# A minibinder on the helical surface of ZapA

A lone arginine stood out at this site on ZapA, a cell division protein from Alphaproteobacteria. It was the only positively charged side chain on a surface otherwise made of a largely hydrophobic patch and an acidic stretch of helix.

The target sequence was: MPQVTVKINGRSYTLACDDGEEEHLEGLAAYLDKHVTTLAQGVGQVGDQRLMLMAGLLVADELSEALGEVQALKDEVATLKQDRVGAATKSQDAENQVAEVLEAAARRLEDIAGRLEAS

The starting design, a 71-residue minibinder, was: SRRIRRLRRLLQFMVAFLPEELARELREILEEVDEDDDEEFVRRLREFVEKHRETGGEFIRFLEMLLEELQ

The predicted pose of the binder on its target:
Amino acid sequence: MPQVTVKINGRSYTLACDDGEEEHLEGLAAYLDKHVTTLAQGVGQVGDQRLMLMAGLLVADELSEALGEVQALKDEVATLKQDRVGAATKSQDAENQVAEVLEAAARRLEDIAGRLEAS
Amino acid sequence: SRRIRRLRRLLQFMVAFLPEELARELREILEEVDEDDDEEFVRRLREFVEKHRETGGEFIRFLEMLLEELQ
Repeated sequence: MPQVTVKINGRSYTLACDDGEEEHLEGLAAYLDKHVTTLAQGVGQVGDQRLMLMAGLLVADELSEALGEVQALKDEVATLKQDRVGAATKSQDAENQVAEVLEAAARRLEDIAGRLEAS
Repeated sequence: SRRIRRLRRLLQFMVAFLPEELARELREILEEVDEDDDEEFVRRLREFVEKHRETGGEFIRFLEMLLEELQ
């Protein structure tokens, strides 16, 4: 089983992983390490457990924000789809109304022509 | 903004590890400034940095760098 070694705040950790997951896990560790090192720069080396807890909470907070954005975008797409349906319906209604007027006019002209022949 | 909301969260976590004077003043900013008022938040943080520039140590220099990155 392959393994990947990642660094968090200068300390190495070895993780078992599936084939092909190495690069992904390295990217995740680098992302977490960014939060950990930012915290350590501000408050010092206050302990790996505390720094990792805070970094984990910051990452969870970012996820919560991203999920909210996804939901807002889904709502916007649904609204835009409703607007497109409404516009298409209005266009179809207008076409139907024109067709009805033209059909009525054609029947009137045929009726007039028929009366002229009978006379 | 997203960047300023994340800065606020970061500072909320860091405040527990600061010297008492810095912690007290930073908590006041975090509590008094509305989460929707980014301009006031940055303004208060810049005043805080200026007030403590010479005596606030590594944290104040770190915060100054973060504020410069927002520009």

All structures and binding outcomes here were predicted by computation, and none was measured.

The binder's helix 1 presented R2, R5, R6 and R9 to the target's acidic D61, E62, E65 and E69. Further along, its L10, F13, M14 and F17 covered the hydrophobic patch, with F17 reaching the lone arginine, target R50. From helix 4, binder F59 and F62 met the target around G42. Each round edited the baseline, meaning the best design so far.

## Round 1: E58R

Binder E58, in helix 4, had no consistent contact with the target before E58R reversed its charge. The variant came out ahead in the prediction and became the baseline. The arginine lay along target Q41, G42, V43 and G44, where a helix gave way to a loop. No salt bridge appeared, so the gain probably came from the long side chain covering more surface.

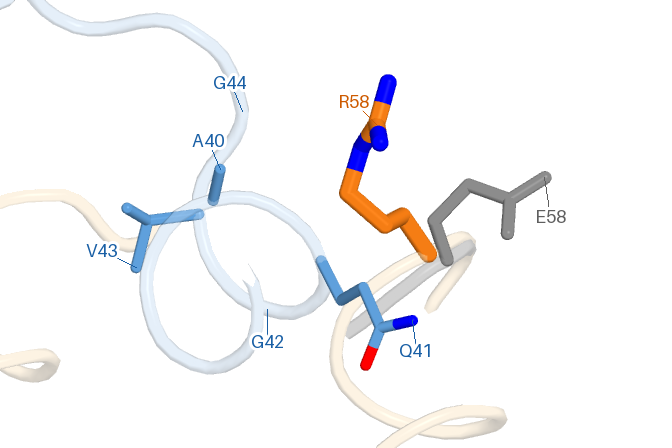
E58R is shown beside target A40 through G44, with the old side chain gray, the new one orange and target residues blue. Dashes in these pictures mark polar contacts in a single prediction; the text follows the consensus of the predictions, so the two can differ.

## Round 2: M14Y

M14Y put tyrosine in place of a helix 1 methionine that rested against target L39, G42 and V43. In the prediction it fell far behind, and methionine stayed. The tyrosine could not be placed reliably. A rigid ring with a polar tip may have been a poor fit where a flexible chain had nestled.

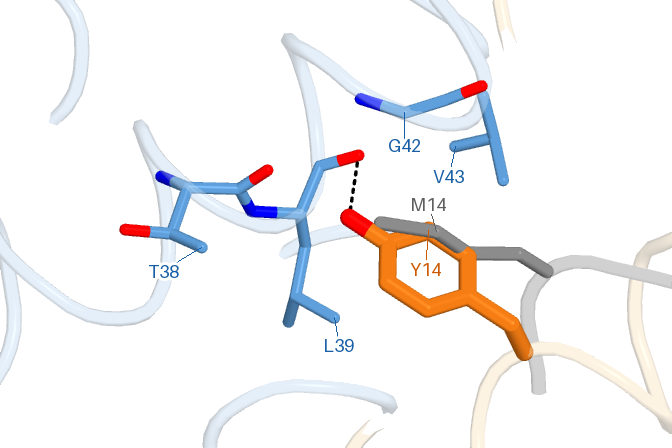
M14Y is shown with target T38, L39, G42 and V43.

## Round 3: F17G and F62Y

F17G removed the helix 1 ring that touched target V43, V46, R50 and M54, while F62Y added a hydroxyl to the helix 4 ring against target T38, Q41 and G42. Together they came out far behind in the prediction, and neither was kept. The model offered no trustworthy binding arrangement. Glycine could have cost packing and helix stability, or the hydroxyl could have been hard to bury, but the effects were not separated.

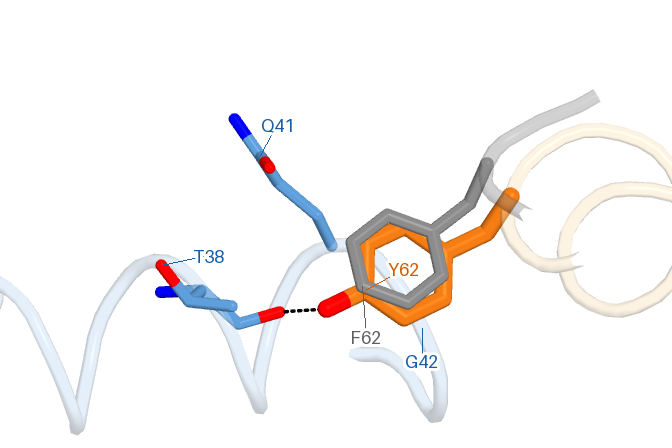
F62Y is shown with target T38, Q41 and G42.

## Round 4: R5M

In helix 1, binder R5 leaned on target E65 and formed a salt bridge with it. R5M finished behind the baseline in the prediction and was dropped. Methionine still touched E65 but could not pair with its charge, and binder R9 lost contact with target L58. Length alone apparently did not replace a positive charge here.

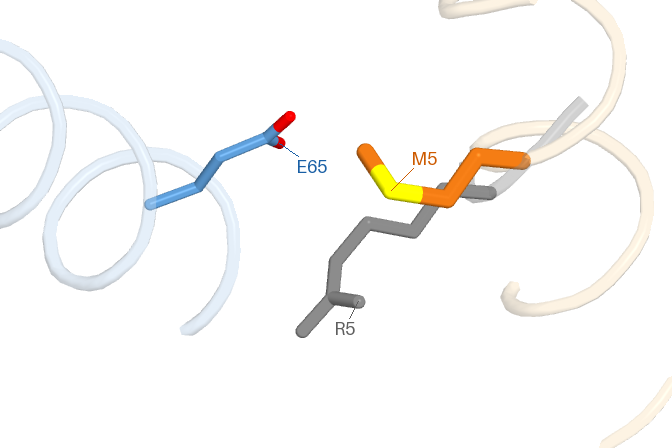
R5M is shown with target E65.

## Round 5: R58N

R58N shortened and neutralized the helix 4 side chain lying across target Q41 through G44. The prediction put it behind, so arginine remained. Asparagine made no lasting contact with the target, which supported the idea that this position depended on reach.

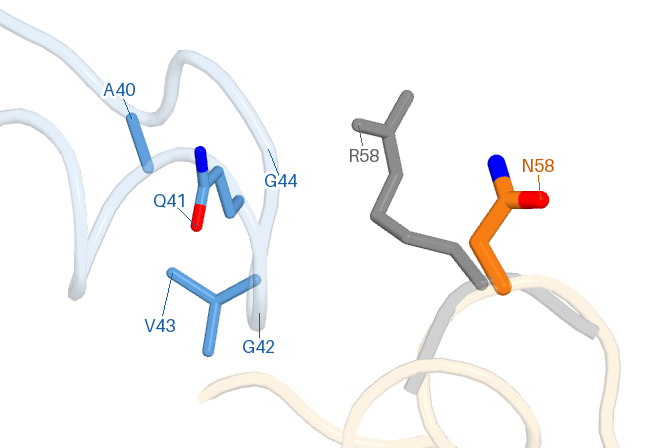
R58N is shown with target A40 through G44.

## Round 6: F59Q

Binder F59, in helix 4, only grazed target G42. Exchanging its ring for a polar amide in F59Q left the design behind in the prediction, and the baseline held. No dependable bound geometry emerged. So faint an original contact hardly explained the loss; the ring may also have supported the binder's own fold.

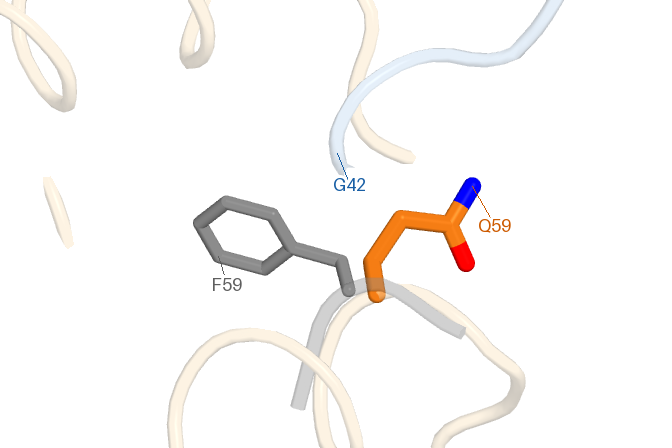
F59Q is shown with target G42.

## Round 7: R2K

Near the start of helix 1, R2K swapped the arginine paired with target E69 for lysine. The two designs came out level in the prediction, and R2 was retained. Lysine formed the same salt bridge, suggesting that either positive group could serve.

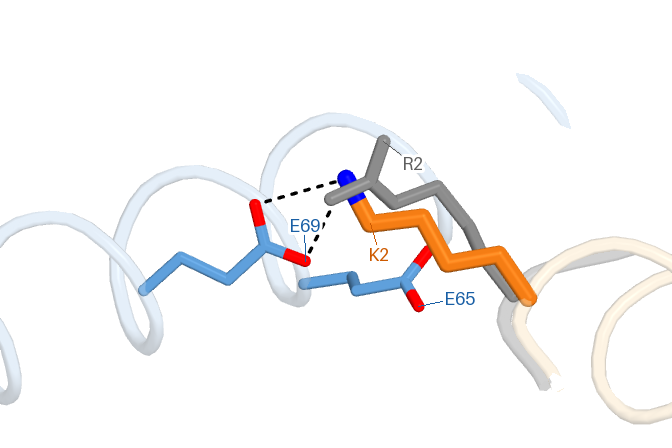
R2K is shown with target E65 and E69.

## Round 8: R9H

R9H replaced a helix 1 arginine that touched target L58 and D61 and formed a salt bridge with the latter. This variant trailed the baseline in the prediction and was set aside. Histidine made a hydrogen bond to D61, but the packing and salt bridge were gone. Being shorter and mostly neutral, it probably could not serve the hydrophobic and acidic neighbors together.

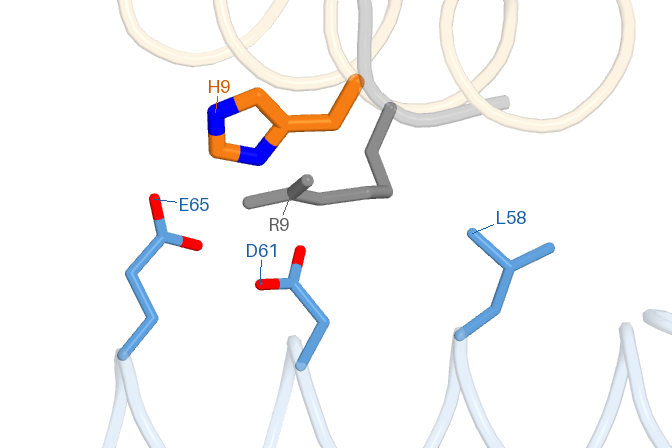
R9H is shown with target L58, D61 and E65.

## Round 9: L66K

Binder L66, in helix 4, had no regular partner on the target. With L66K the design moved ahead in the prediction and became the baseline. Lysine found no regular partner either, so contacts did not explain the gain. A more polar surface or longer-range attraction to the acidic target might have contributed.

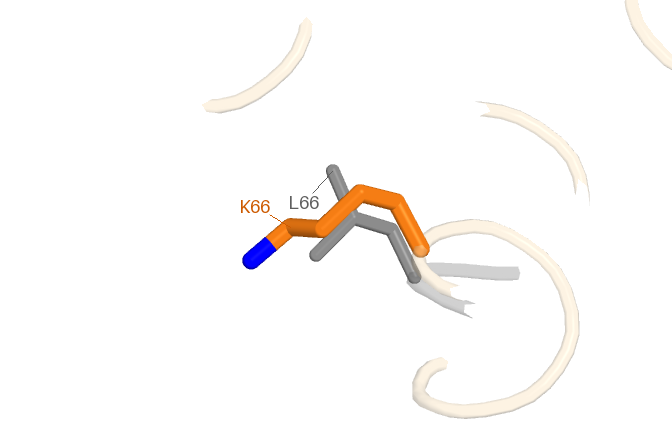
L66K is shown with no target residue near enough to be drawn.

## Round 10: M14Y

M14Y was applied to the baseline now carrying K66, again replacing the helix 1 methionine against target L39, G42 and V43. It came out far behind in the prediction and was discarded. Once more its placement was uncertain. The repetition suggested a local problem of fit that the change in helix 4 did not relieve.

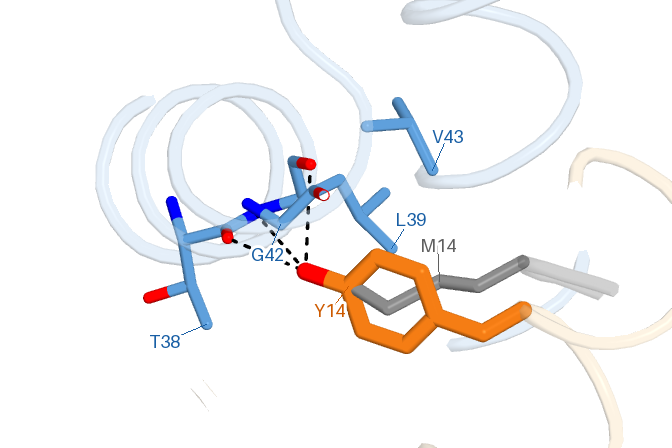
M14Y is shown beside target T38, L39, G42 and V43.

## Round 11: F17V

F17V substituted a small, branched side chain for the helix 1 ring contacting target V43, V46, R50 and M54. The prediction placed it about even with the baseline, which stayed unchanged. Valine kept V43 and R50 but lost V46 and M54, and binder M14 lost contact with target G42. The full reach of the ring therefore seemed dispensable.

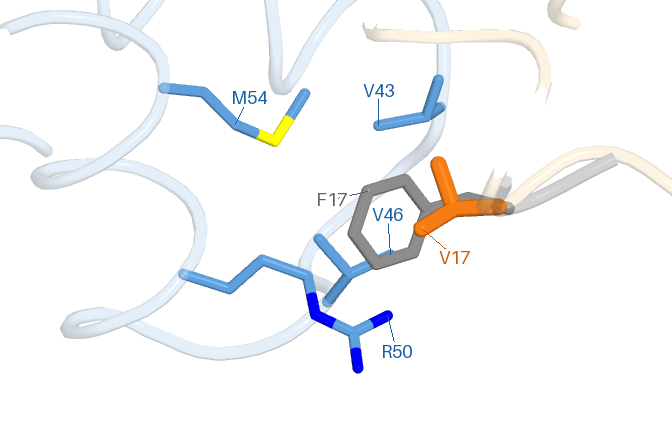
F17V is shown with target V43, V46, R50 and M54.

## Round 12: L10M

Binder L10, in helix 1, sat against target L39. L10M came out ahead in the prediction and was carried forward. Methionine touched both L39 and L58 of the target, although binder M14 no longer met target G42. The longer, unbranched chain probably helped by spanning the hydrophobic patch between the target leucines.

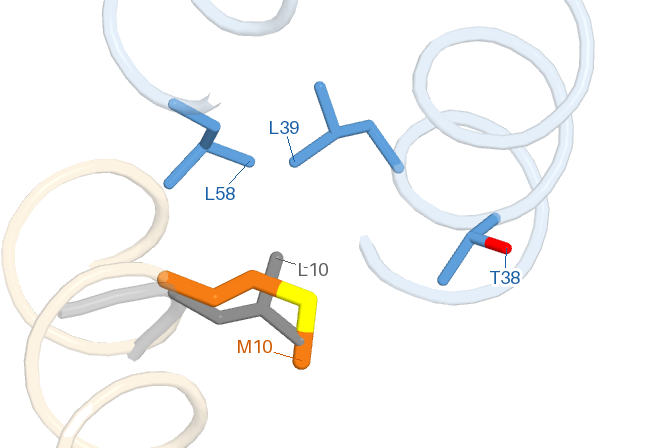
L10M is shown with target T38, L39 and L58.

## Round 13: L18I

In the loop after helix 1, L18I shifted the branch point of a side chain that just brushed target V43. The result was essentially a tie in the prediction, and leucine stayed. Isoleucine met V43 just as lightly, so the difference in shape probably mattered little at this edge.

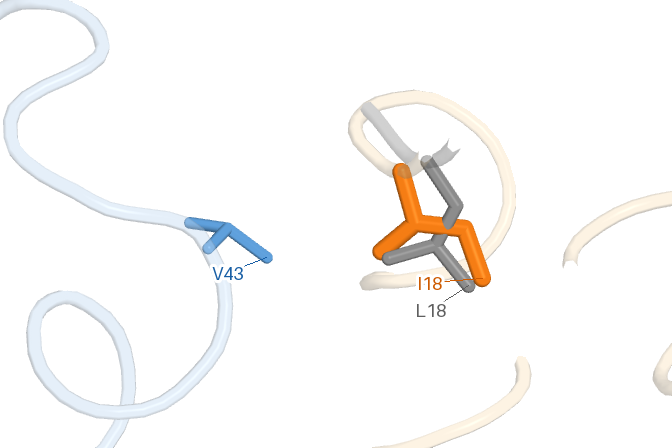
L18I is shown with target V43.

## Round 14: F17E and R58P

F17E put an acid in place of the helix 1 ring against target V43, V46, R50 and M54, and R58P replaced the helix 4 arginine along target Q41 through G44. The pair landed behind in the prediction and was not adopted. Glutamate touched V43 and R50 and formed a salt bridge with R50, whereas proline only skimmed Q41. Losing the arginine's reach was a plausible cause, given round 5, though neither edit was tested alone.

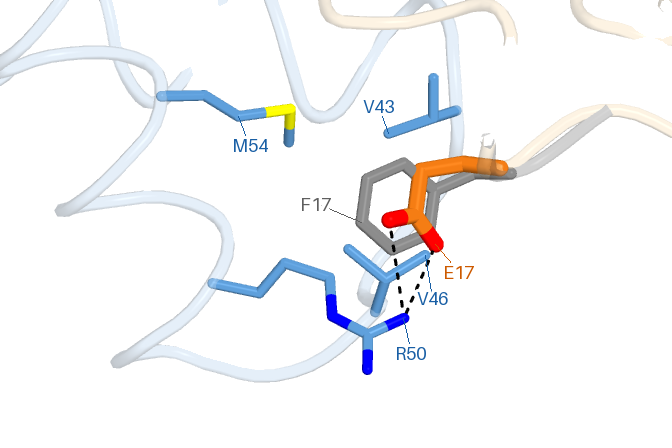
F17E is shown with target V43, V46, R50 and M54.

## Round 15: R2A and R5G

In this baseline, binder R2 formed salt bridges with target E65 and E69, and binder R5 with D61 and E65. R2A and R5G removed both charges from helix 1. The design came out behind in the prediction, so both arginines stayed. Alanine scarcely reached E65, and glycine held no contact. The missing charge pairs were the likely cost, perhaps compounded by glycine loosening the helix.

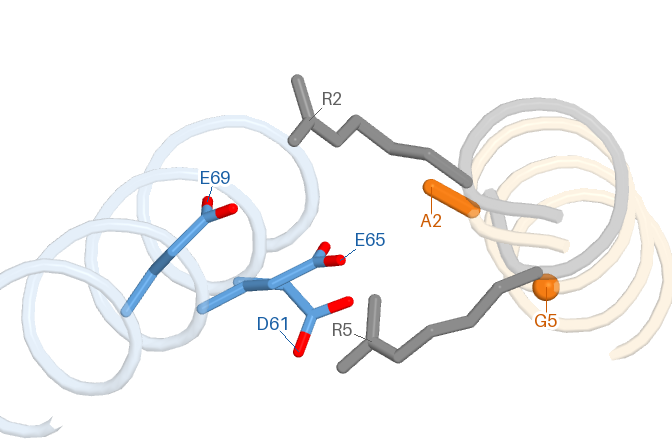
R2A and R5G are shown with target D61, E65 and E69.

## Round 16: F13L and F17E

Two helix 1 rings were replaced together: F13L changed the one on target M54, L57 and L58, and F17E the one on target V43, V46, R50 and M54. The combination came out ahead in the prediction and became the baseline. Leucine kept the partners of F13, while glutamate retained V43 and R50 and added a salt bridge to R50. That charge pair, a better fit by leucine, or both may have helped. Neither edit could take sole credit, and the same salt bridge had appeared in the trailing design of round 14.

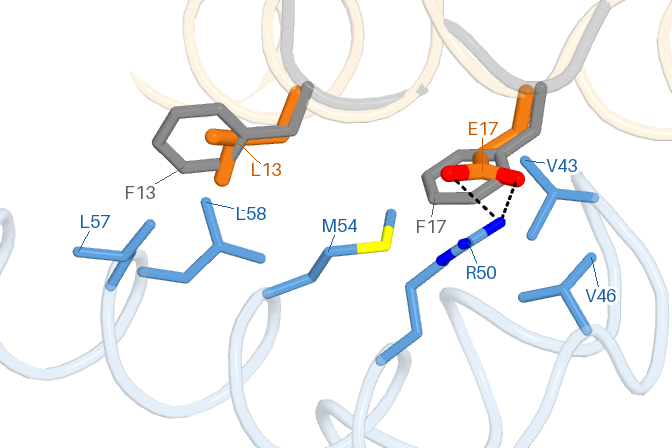
F13L and F17E are shown with target V43, V46, R50, M54, L57 and L58.

## The best design and what the predictions favored

The round 16 design was the best overall. Carrying L10M, F13L, F17E, E58R and L66K, it came out far ahead of the start in the prediction, with a confidently modelled interface.

Its sequence was: SRRIRRLRRMLQLMVAELPEELARELREILEEVDEDDDEEFVRRLREFVEKHRETGGRFIRFLEMKLEELQ

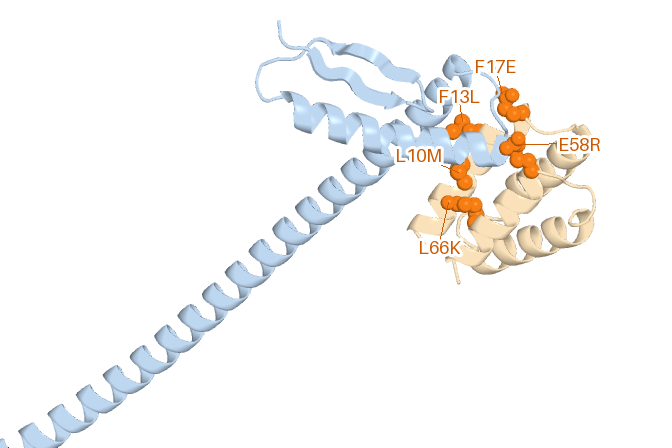
The whole final complex is shown with the target pale blue, the binder pale orange and the side chains that differ from the start as orange spheres.

At the center of the interface, the predictions favored nonpolar binder side chains: methionine at 10 spanning target L39 and L58, leucine or phenylalanine at 13 over M54, L57 and L58, and methionine at 14 against L39 and V43. Binder position 17 accepted phenylalanine or valine, and a glutamate paired with target R50 was favored in company with L13.

Opposite the target's acidic stretch, they favored positive charges at binder positions 2, 5 and 9, with lysine as good as arginine at 2. Binder R6 also formed a salt bridge but was never varied. In helix 4, the preferred design had a long arginine at 58 along target Q41 through G44, phenylalanines at 59 and 62 near G42, and lysine at 66, outside the interface.

The predictions argued most strongly against tyrosine at binder position 14 and the combination of F17G with F62Y. They also disfavored neutralizing the helix 1 arginines, shortening residue 58 and making residue 59 polar.